# Side-chain swaps in a minibinder against a methyltransferase type 11 domain-containing protein

The target was a bacterial methyltransferase type 11 domain-containing protein.

Target sequence: MDRYYIEKFLSQNRFYIKSEVLEIADSHYSKQFALNNDVNFNVLHFTDNNKQATIVGDLTDITTLPQERIDCFICTQTYNFIYNVQDAIKGSHYLLKKNGTLLATVAGISPISHYDMSRWGDYWRFTSASVKELFGTVFGYDNVQVCVYGNVLAATALLRGLALEDIPDTTLLDDHDNNYQVILGVVALKK

Starting minibinder: GRKFKVYEFAELNYDDDGSTLMRVLVAKDNDGKIYVFVGKVDSDLDPEVEYTKEATHTVDYDNNEVTVTVKRTKKSTGESKTETVTAKV

In silico complex, binder last:
Amino acid sequence: MDRYYIEKFLSQNRFYIKSEVLEIADSHYSKQFALNNDVNFNVLHFTDNNKQATIVGDLTDITTLPQERIDCFICTQTYNFIYNVQDAIKGSHYLLKKNGTLLATVAGISPISHYDMSRWGDYWRFTSASVKELFGTVFGYDNVQVCVYGNVLAATALLRGLALEDIPDTTLLDDHDNNYQVILGVVALKK
Amino acid sequence: GRKFKVYEFAELNYDDDGSTLMRVLVAKDNDGKIYVFVGKVDSDLDPEVEYTKEATHTVDYDNNEVTVTVKRTKKSTGESKTETVTAKV
Repeated sequence: MDRYYIEKFLSQNRFYIKSEVLEIADSHYSKQFALNNDVNFNVLHFTDNNKQATIVGDLTDITTLPQERIDCFICTQTYNFIYNVQDAIKGSHYLLKKNGTLLATVAGISPISHYDMSRWGDYWRFTSASVKELFGTVFGYDNVQVCVYGNVLAATALLRGLALEDIPDTTLLDDHDNNYQVILGVVALKK
Repeated sequence: GRKFKVYEFAELNYDDDGSTLMRVLVAKDNDGKIYVFVGKVDSDLDPEVEYTKEATHTVDYDNNEVTVTVKRTKKSTGESKTETVTAKV
């Protein structure tokens, strides 16, 4: 369910996915959603043992990051697993050029990720209010757009382990219900 | 857009050892249309065991009930089982 909303968010924001594009761990979504061929793929990794990495650094520590290098940072389902989330948002802003864009997604309603919990921790679930405050404090409130995805059907199906293939008519996932925020998308502009 | 209410979530154990679990979700929208979803539990231990599933439902408007019938057939043997769940809506 959550991947459906993540890809919908990225599809709706393809305009920003150009020039120097950064992603965490690999360039999967960068390659899938790039606006055109005018794109250079960048990969952030915490350690230097990832051959795909073009930037080795800690998102929470700006002293390890290059300043103003990236035009578009695609940061999906990452902040949930970073305890020092405010520092990670500041690091994301630090990486961006002037007029650069952060395209982020975070979890609203979802089960605990056992994979992430056993490795680095699963710390946060967000609302439209918390993402507006957290990202707005760093980027400026007028420079942050929050996109909300979900309804009770999607939330129930996700929590009960139904796969996207179990819902043949995916338009049922597109009926917005602000009471059931499954995925939050963030478009943050660095001015 | 449509607003949904979820009325039933049921689990059907298809094998005696509980190794294959089917899940049934019944929802109704604000126009009264009924939606039924049947899914396999992600925790299945052997993804190479292939099944076909056939799910049908009927609505009893006099009693506000939805009856869901799930037939699952093991591709390798042709063996099938049928289970039924009823939900108030």

All structures and changes in binding were computed predictions, untested by experiment.

## Leu25 to Pro and Phe37 to Glu

The binder's Leu25 lay against the target's Leu153, Thr156, Ala157 and Leu162, and its Phe37 against the target's Leu153, Ile167 and Leu172. Swapping them for Pro and Glu was predicted to be severely deleterious. No reliable bound arrangement emerged. Proline probably disrupted the second strand's hydrogen bonding, and glutamate may have brought a charge onto a nonpolar surface.

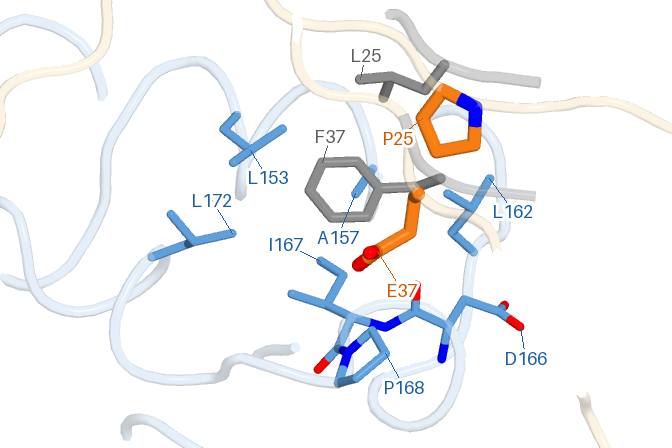
Leu25 to Pro and Phe37 to Glu, overlaid on the earlier pose near target Leu153 and Ile167, with old side chains gray, new ones orange and target residues blue. In every panel, a dashed line is a polar contact in that particular model; the discussion ignores those that don't recur across predictions.

## Phe4 to Met, Tyr35 to Trp and Phe37 to Tyr

All three binder rings touched the target's Leu172, and Phe4 also reached target Asn151, Leu153 and Asp175. With Met, Trp and Tyr in their places, the mutant was expected to be a far weaker binder. It could not be placed with confidence. Reshaping three neighbors around one leucine may have spoiled their fit.

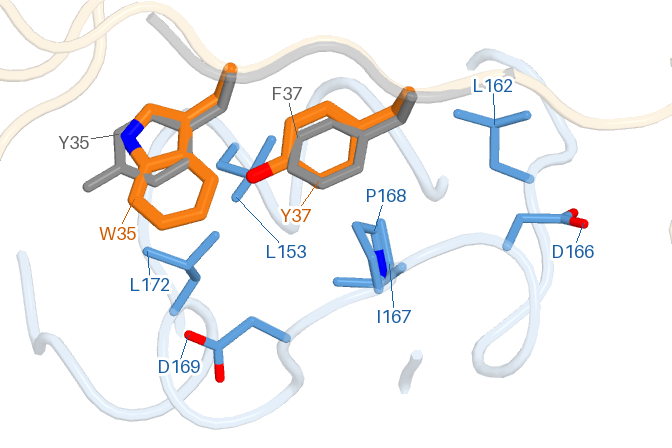
Tyr35 to Trp and Phe37 to Tyr near target Leu153, Ile167 and Leu172.

## Phe37 to Val and Val49 to Glu

Phe37, on the binder's third strand against target Leu153, Ile167 and Leu172, became Val, while Val49, a loop residue without lasting contact, became Glu. The modelled interface improved, and this mutant became the working design. Val37 rested on the target's Asp166 and Ile167, and the binder's Lys40 backbone gained a hydrogen bond to that aspartate. A smaller side chain suited to strands may have allowed a closer approach, although neither swap was tried alone.

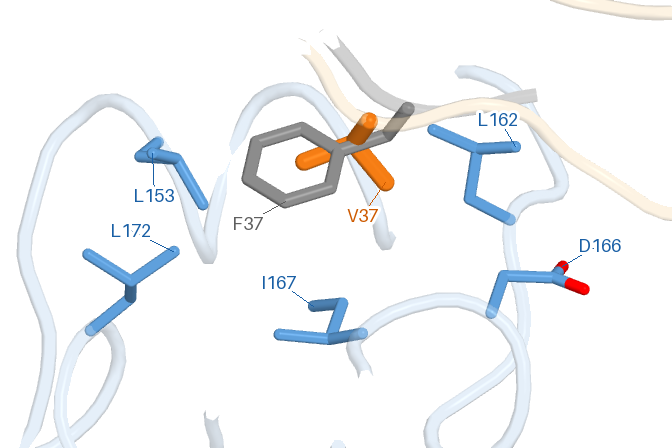
Phe37 to Val near target Leu153, Asp166 and Ile167.

## Arg2 to Asn and Ala27 to Met

The binder's Arg2 hydrogen-bonded to target Thr171, leaned on Leu172 and formed a salt bridge with Asp175; its Ala27 only grazed target Leu153. Introducing Asn and Met made the modelled interface deteriorate sharply, leaving no dependable pose. Asparagine lacks arginine's reach and charge, and methionine may have been too long for the space beside the target helix.

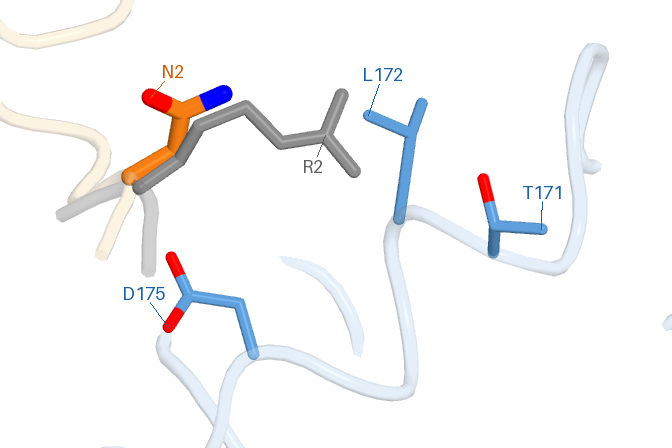
Arg2 to Asn near target Thr171, Leu172 and Asp175.

## Arg2 to Trp and Leu25 to Phe

Trp replaced the binder's Arg2, partner of target Asp175, and Phe replaced its Leu25, which now touched target Thr156, Ala157 and Leu162. Much weaker binding was predicted, and the mutant's placement was uncertain. Plausible causes were the loss of the positive charge and a rigid ring crowding the helix that leucine had fitted.

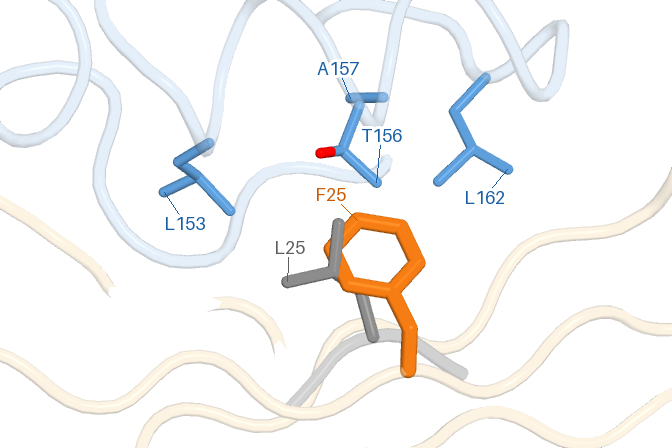
Leu25 to Phe near target Thr156, Ala157 and Leu162.

## Phe9 to Trp, Leu25 to Tyr and Gly39 to Arg

Three binder residues around the target's Leu162 were enlarged: Phe9, which also touched target Arg160, Leu25 against the helix, and Gly39, which skimmed target Asp166. The combination was predicted to be strongly deleterious. Without a trustworthy pose, overcrowding around the target's leucine could only be inferred.

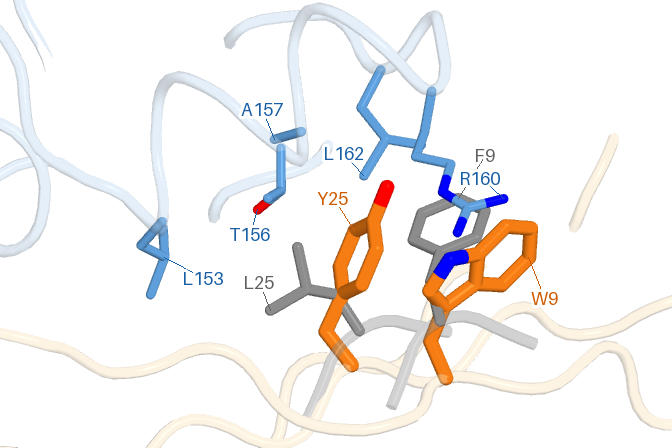
Phe9 to Trp and Leu25 to Tyr near target Thr156, Arg160 and Leu162.

## Val6 to Gln and Phe9 to Trp

Val6, on the binder's first strand, sat against target Val152 and Thr156, while the binder's Phe9 met target Arg160 and Leu162. The mutant carrying Gln and Trp was expected to be a much weaker binder, and no convincing complex was found. Glutamine's amide may have been costly to bury against the helix, but tryptophan could also have contributed.

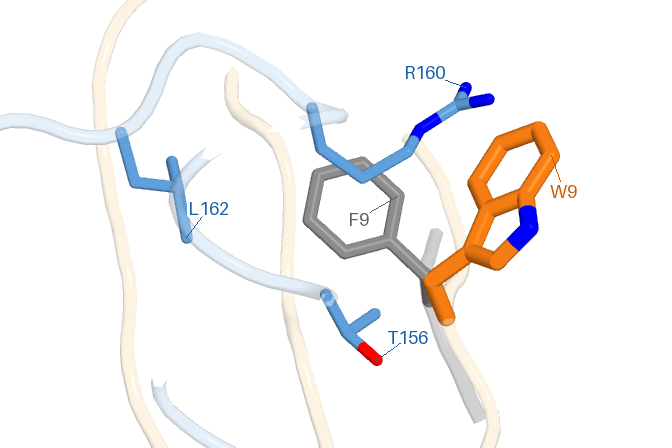
Phe9 to Trp near target Thr156, Arg160 and Leu162.

## Phe4 to Thr and Lys40 to Tyr

The binder's Phe4 spanned target Asn151, Leu153, Leu172 and Asp175, and its Lys40 backbone bonded to target Asp166. With Thr and Tyr substituted, the modelled interface deteriorated. Both new residues made only glancing contacts. The binder's Arg2 gained a salt bridge to target Asp169 but lost its backbone bond to Asp175. Threonine was probably too small to bridge the two target segments that the ring had joined.

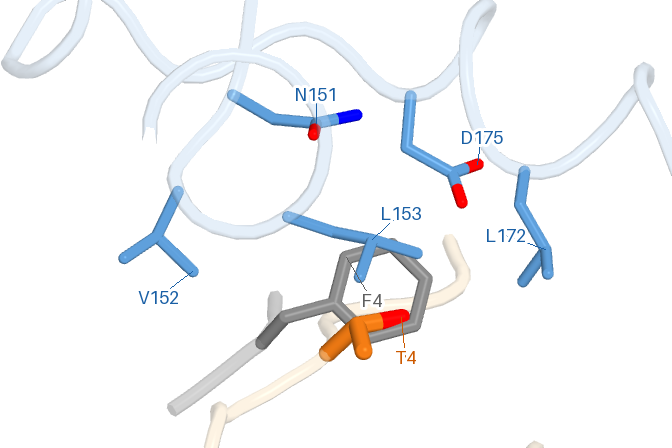
Phe4 to Thr near target Asn151, Leu153, Leu172 and Asp175.

## Lys3 to Thr and Gly39 to Ala

The binder's Lys3, paired with target Asp177, became Thr, and its Gly39, lightly touching target Leu162 and Asp166, became Ala. These swaps were predicted to be deleterious. Thr3 held no lasting contact, and Ala39 touched no more than glycine had. The mutant seemed to have surrendered a salt bridge for nothing in return.

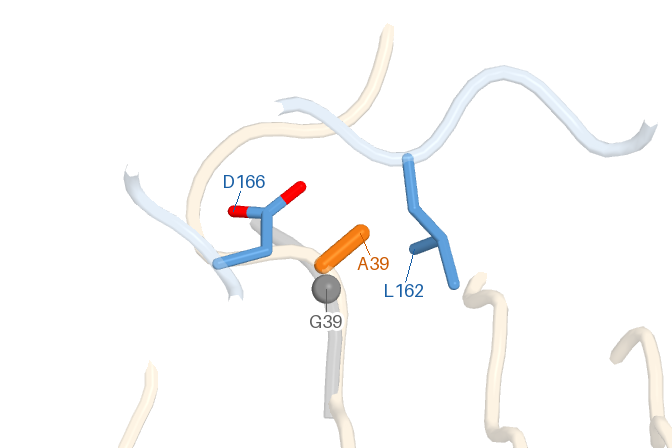
Gly39 to Ala near target Leu162 and Asp166.

## Phe9 to Tyr and Tyr35 to Lys

The binder's Phe9, against target Arg160 and Leu162, became Tyr, while its Tyr35, against target Leu172, became Lys. A large deterioration of the modelled interface followed. Tyr9 had no stable contact, Lys35 still lay on target Leu172, and the binder's Lys40 lost its bond to target Asp166. A flexible, charged chain may have covered the leucine less well than a ring, though the contacts did not fully explain so large a change.

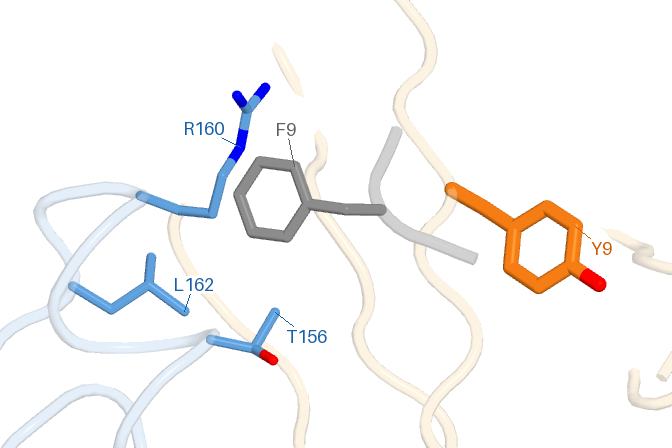
Phe9 to Tyr near target Thr156, Arg160 and Leu162.

## Lys5 to Pro and Phe9 to Leu

Pro replaced the binder's Lys5, which brushed target Val152, and Leu replaced its Phe9 beside target Arg160 and Leu162. The prediction was for a far weaker binder, with no well-defined pose. Proline, lacking a backbone amide hydrogen, may have distorted the binder strand that presented Phe4 and Val6; leucine's share was unknown.

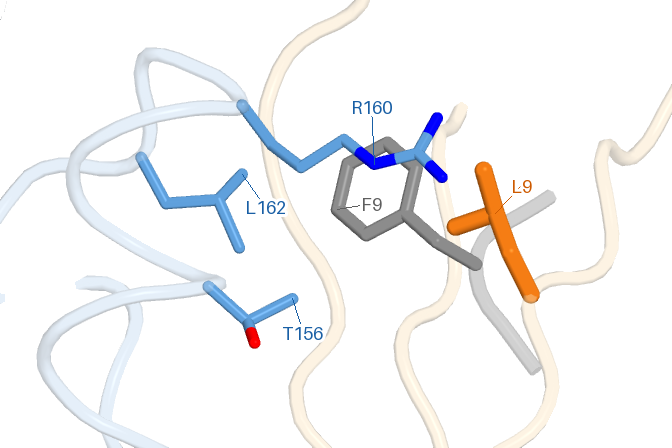
Phe9 to Leu near target Thr156, Arg160 and Leu162.

## Phe9 to Ala, Ser43 to Gly and Asp44 to Ser

The binder's Phe9, on target Arg160 and Leu162, was shortened to Ala, while Ser43 and Asp44, binder loop residues without persistent contacts, became Gly and Ser. Together they were predicted to be beneficial and entered the working design. Ala9 made no lasting contact, but Gly43 and Ser44 both formed main-chain hydrogen bonds with the target's Gly161. The binder's Val6 gained contact with target Leu153 as Phe4 lost it. Glycine's flexibility and the removal of a charge may have let the loop approach, perhaps helped by the smaller residue at position 9.

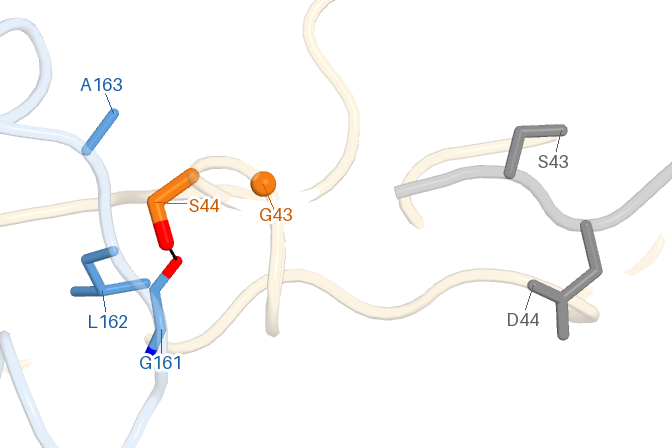
Ser43 to Gly and Asp44 to Ser near target Gly161, Leu162 and Ala163, with the old binder overlaid on the new pose.

## Val36 to Met and Lys40 to Ile

On the binder's third strand, Val36 just reached target Pro168, and Lys40 skirted target Gly161, Leu162 and Asp166. With Met and Ile there, the mutant was expected to be a weaker binder. Met36 added no contact, Ile40 kept none, and binder residues 42 to 44 lost their main-chain pairing with target Arg160 and Gly161. Branched isoleucine may have redirected the adjoining loop.

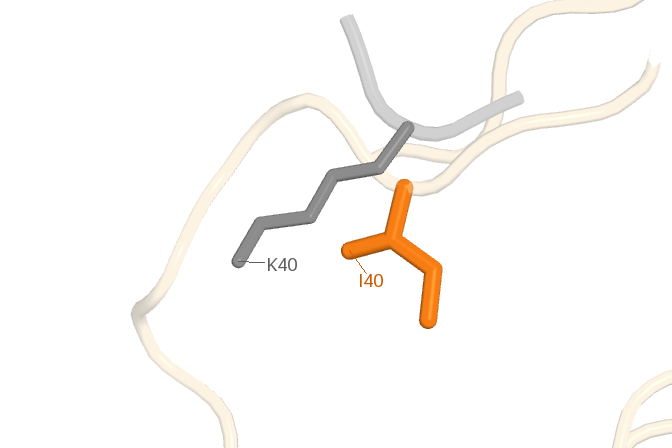
Lys40 to Ile, with no target residue close enough to draw.

## Lys3 to Arg and Ala87 to Ile

The binder's Lys3, by now only grazing target Asp177, became Arg, and Ala87, on its sixth strand without steady contact, became Ile. The modelled interface improved, and both swaps joined the working design. Neither residue gained a contact. Instead, the binder's Arg2 settled on target Leu172, and its Glu8 and Arg23 made new contacts with target Arg160, while binder Asp42 and Ser44 lost hydrogen bonds. Any benefit was probably indirect, and the contacts did not reveal which swap supplied it.

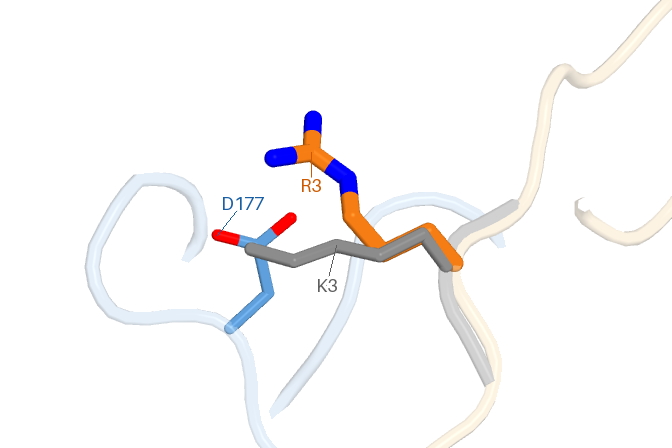
Lys3 to Arg near target Asp177.

## Tyr14 to Phe and Val59 to Ile

Neither Tyr14, in a binder loop, nor Val59, on the fourth strand, consistently touched the target. Their exchange for Phe and Ile was predicted to be roughly neutral, so the working design stood. Both remained out of contact, which probably explained the tolerance.

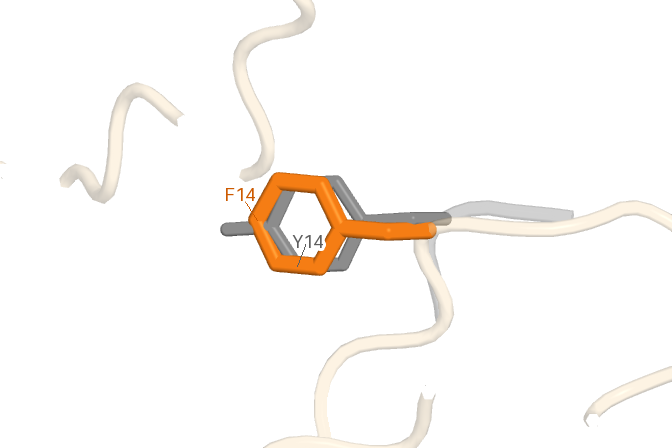
Tyr14 to Phe, with no target residue near enough to show.

## Lys5 to Glu and Val59 to Ile

The binder's Lys5, now without lasting target contact, became Glu, alongside the same swap at Val59. Expected binding was about the same, and the mutant was not kept. Neither new residue engaged the target, suggesting that charge at position 5 mattered little.

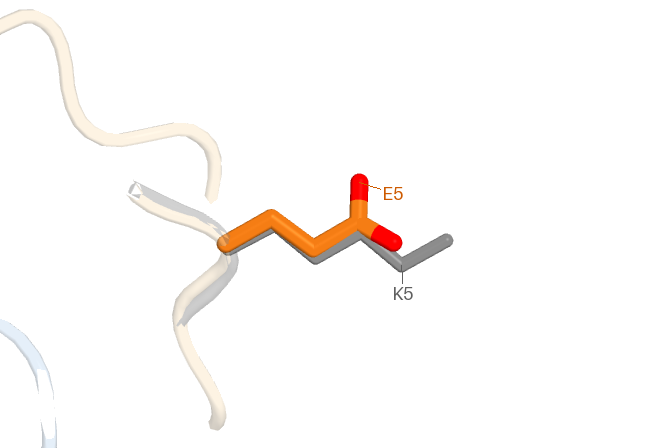
Lys5 to Glu, with no target residue within drawing range.

## The accumulated swaps

The best design combined Lys3 to Arg, Phe9 to Ala, Phe37 to Val, Ser43 to Gly, Asp44 to Ser, Val49 to Glu and Ala87 to Ile. Its interface was modelled with confidence, and it was expected to be a far stronger binder than the start.

Final sequence: GRRFKVYEAAELNYDDDGSTLMRVLVAKDNDGKIYVVVGKVDGSLDPEEEYTKEATHTVDYDNNEVTVTVKRTKKSTGESKTETVTIKV

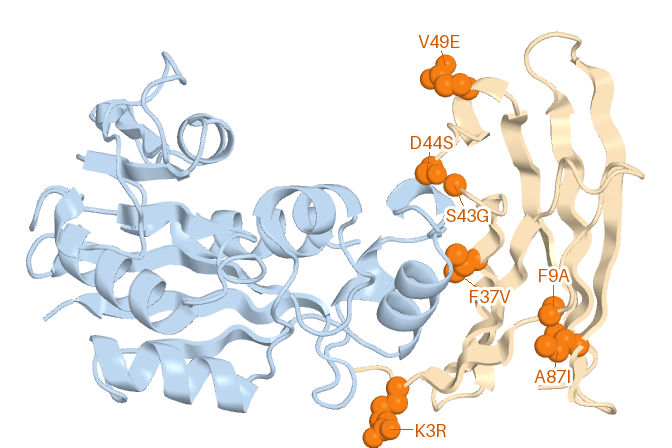
The final complex, with the target pale blue, the binder pale orange and side chains differing from the start as orange spheres.

## What the predictions favored

The predictions favored a nonpolar sheet face fitted to the target's helices. Binder positions 4 and 35 suited aromatic rings beside target Leu172. Aliphatic residues filled the rest: Val6, Leu25 and Ala27 along the target's Val152 to Ala157, and Val37 against target Asp166 and Ile167.

Charged binder residues bordered this patch, with Arg2 paired to target Asp175, Glu8 to target Arg160 and Lys53 to target Asp166, while Arg23 bonded to the target's Arg160 backbone. Small residues at binder positions 9, 43 and 44 were favored as a group.

Because swaps always came in combination, the cautions remained inferences. The predictions argued against proline in the contacting strands, rings at position 25, a small residue at 4, polar or charged replacements at 6, 35 and 37, and the loss of arginine at 2.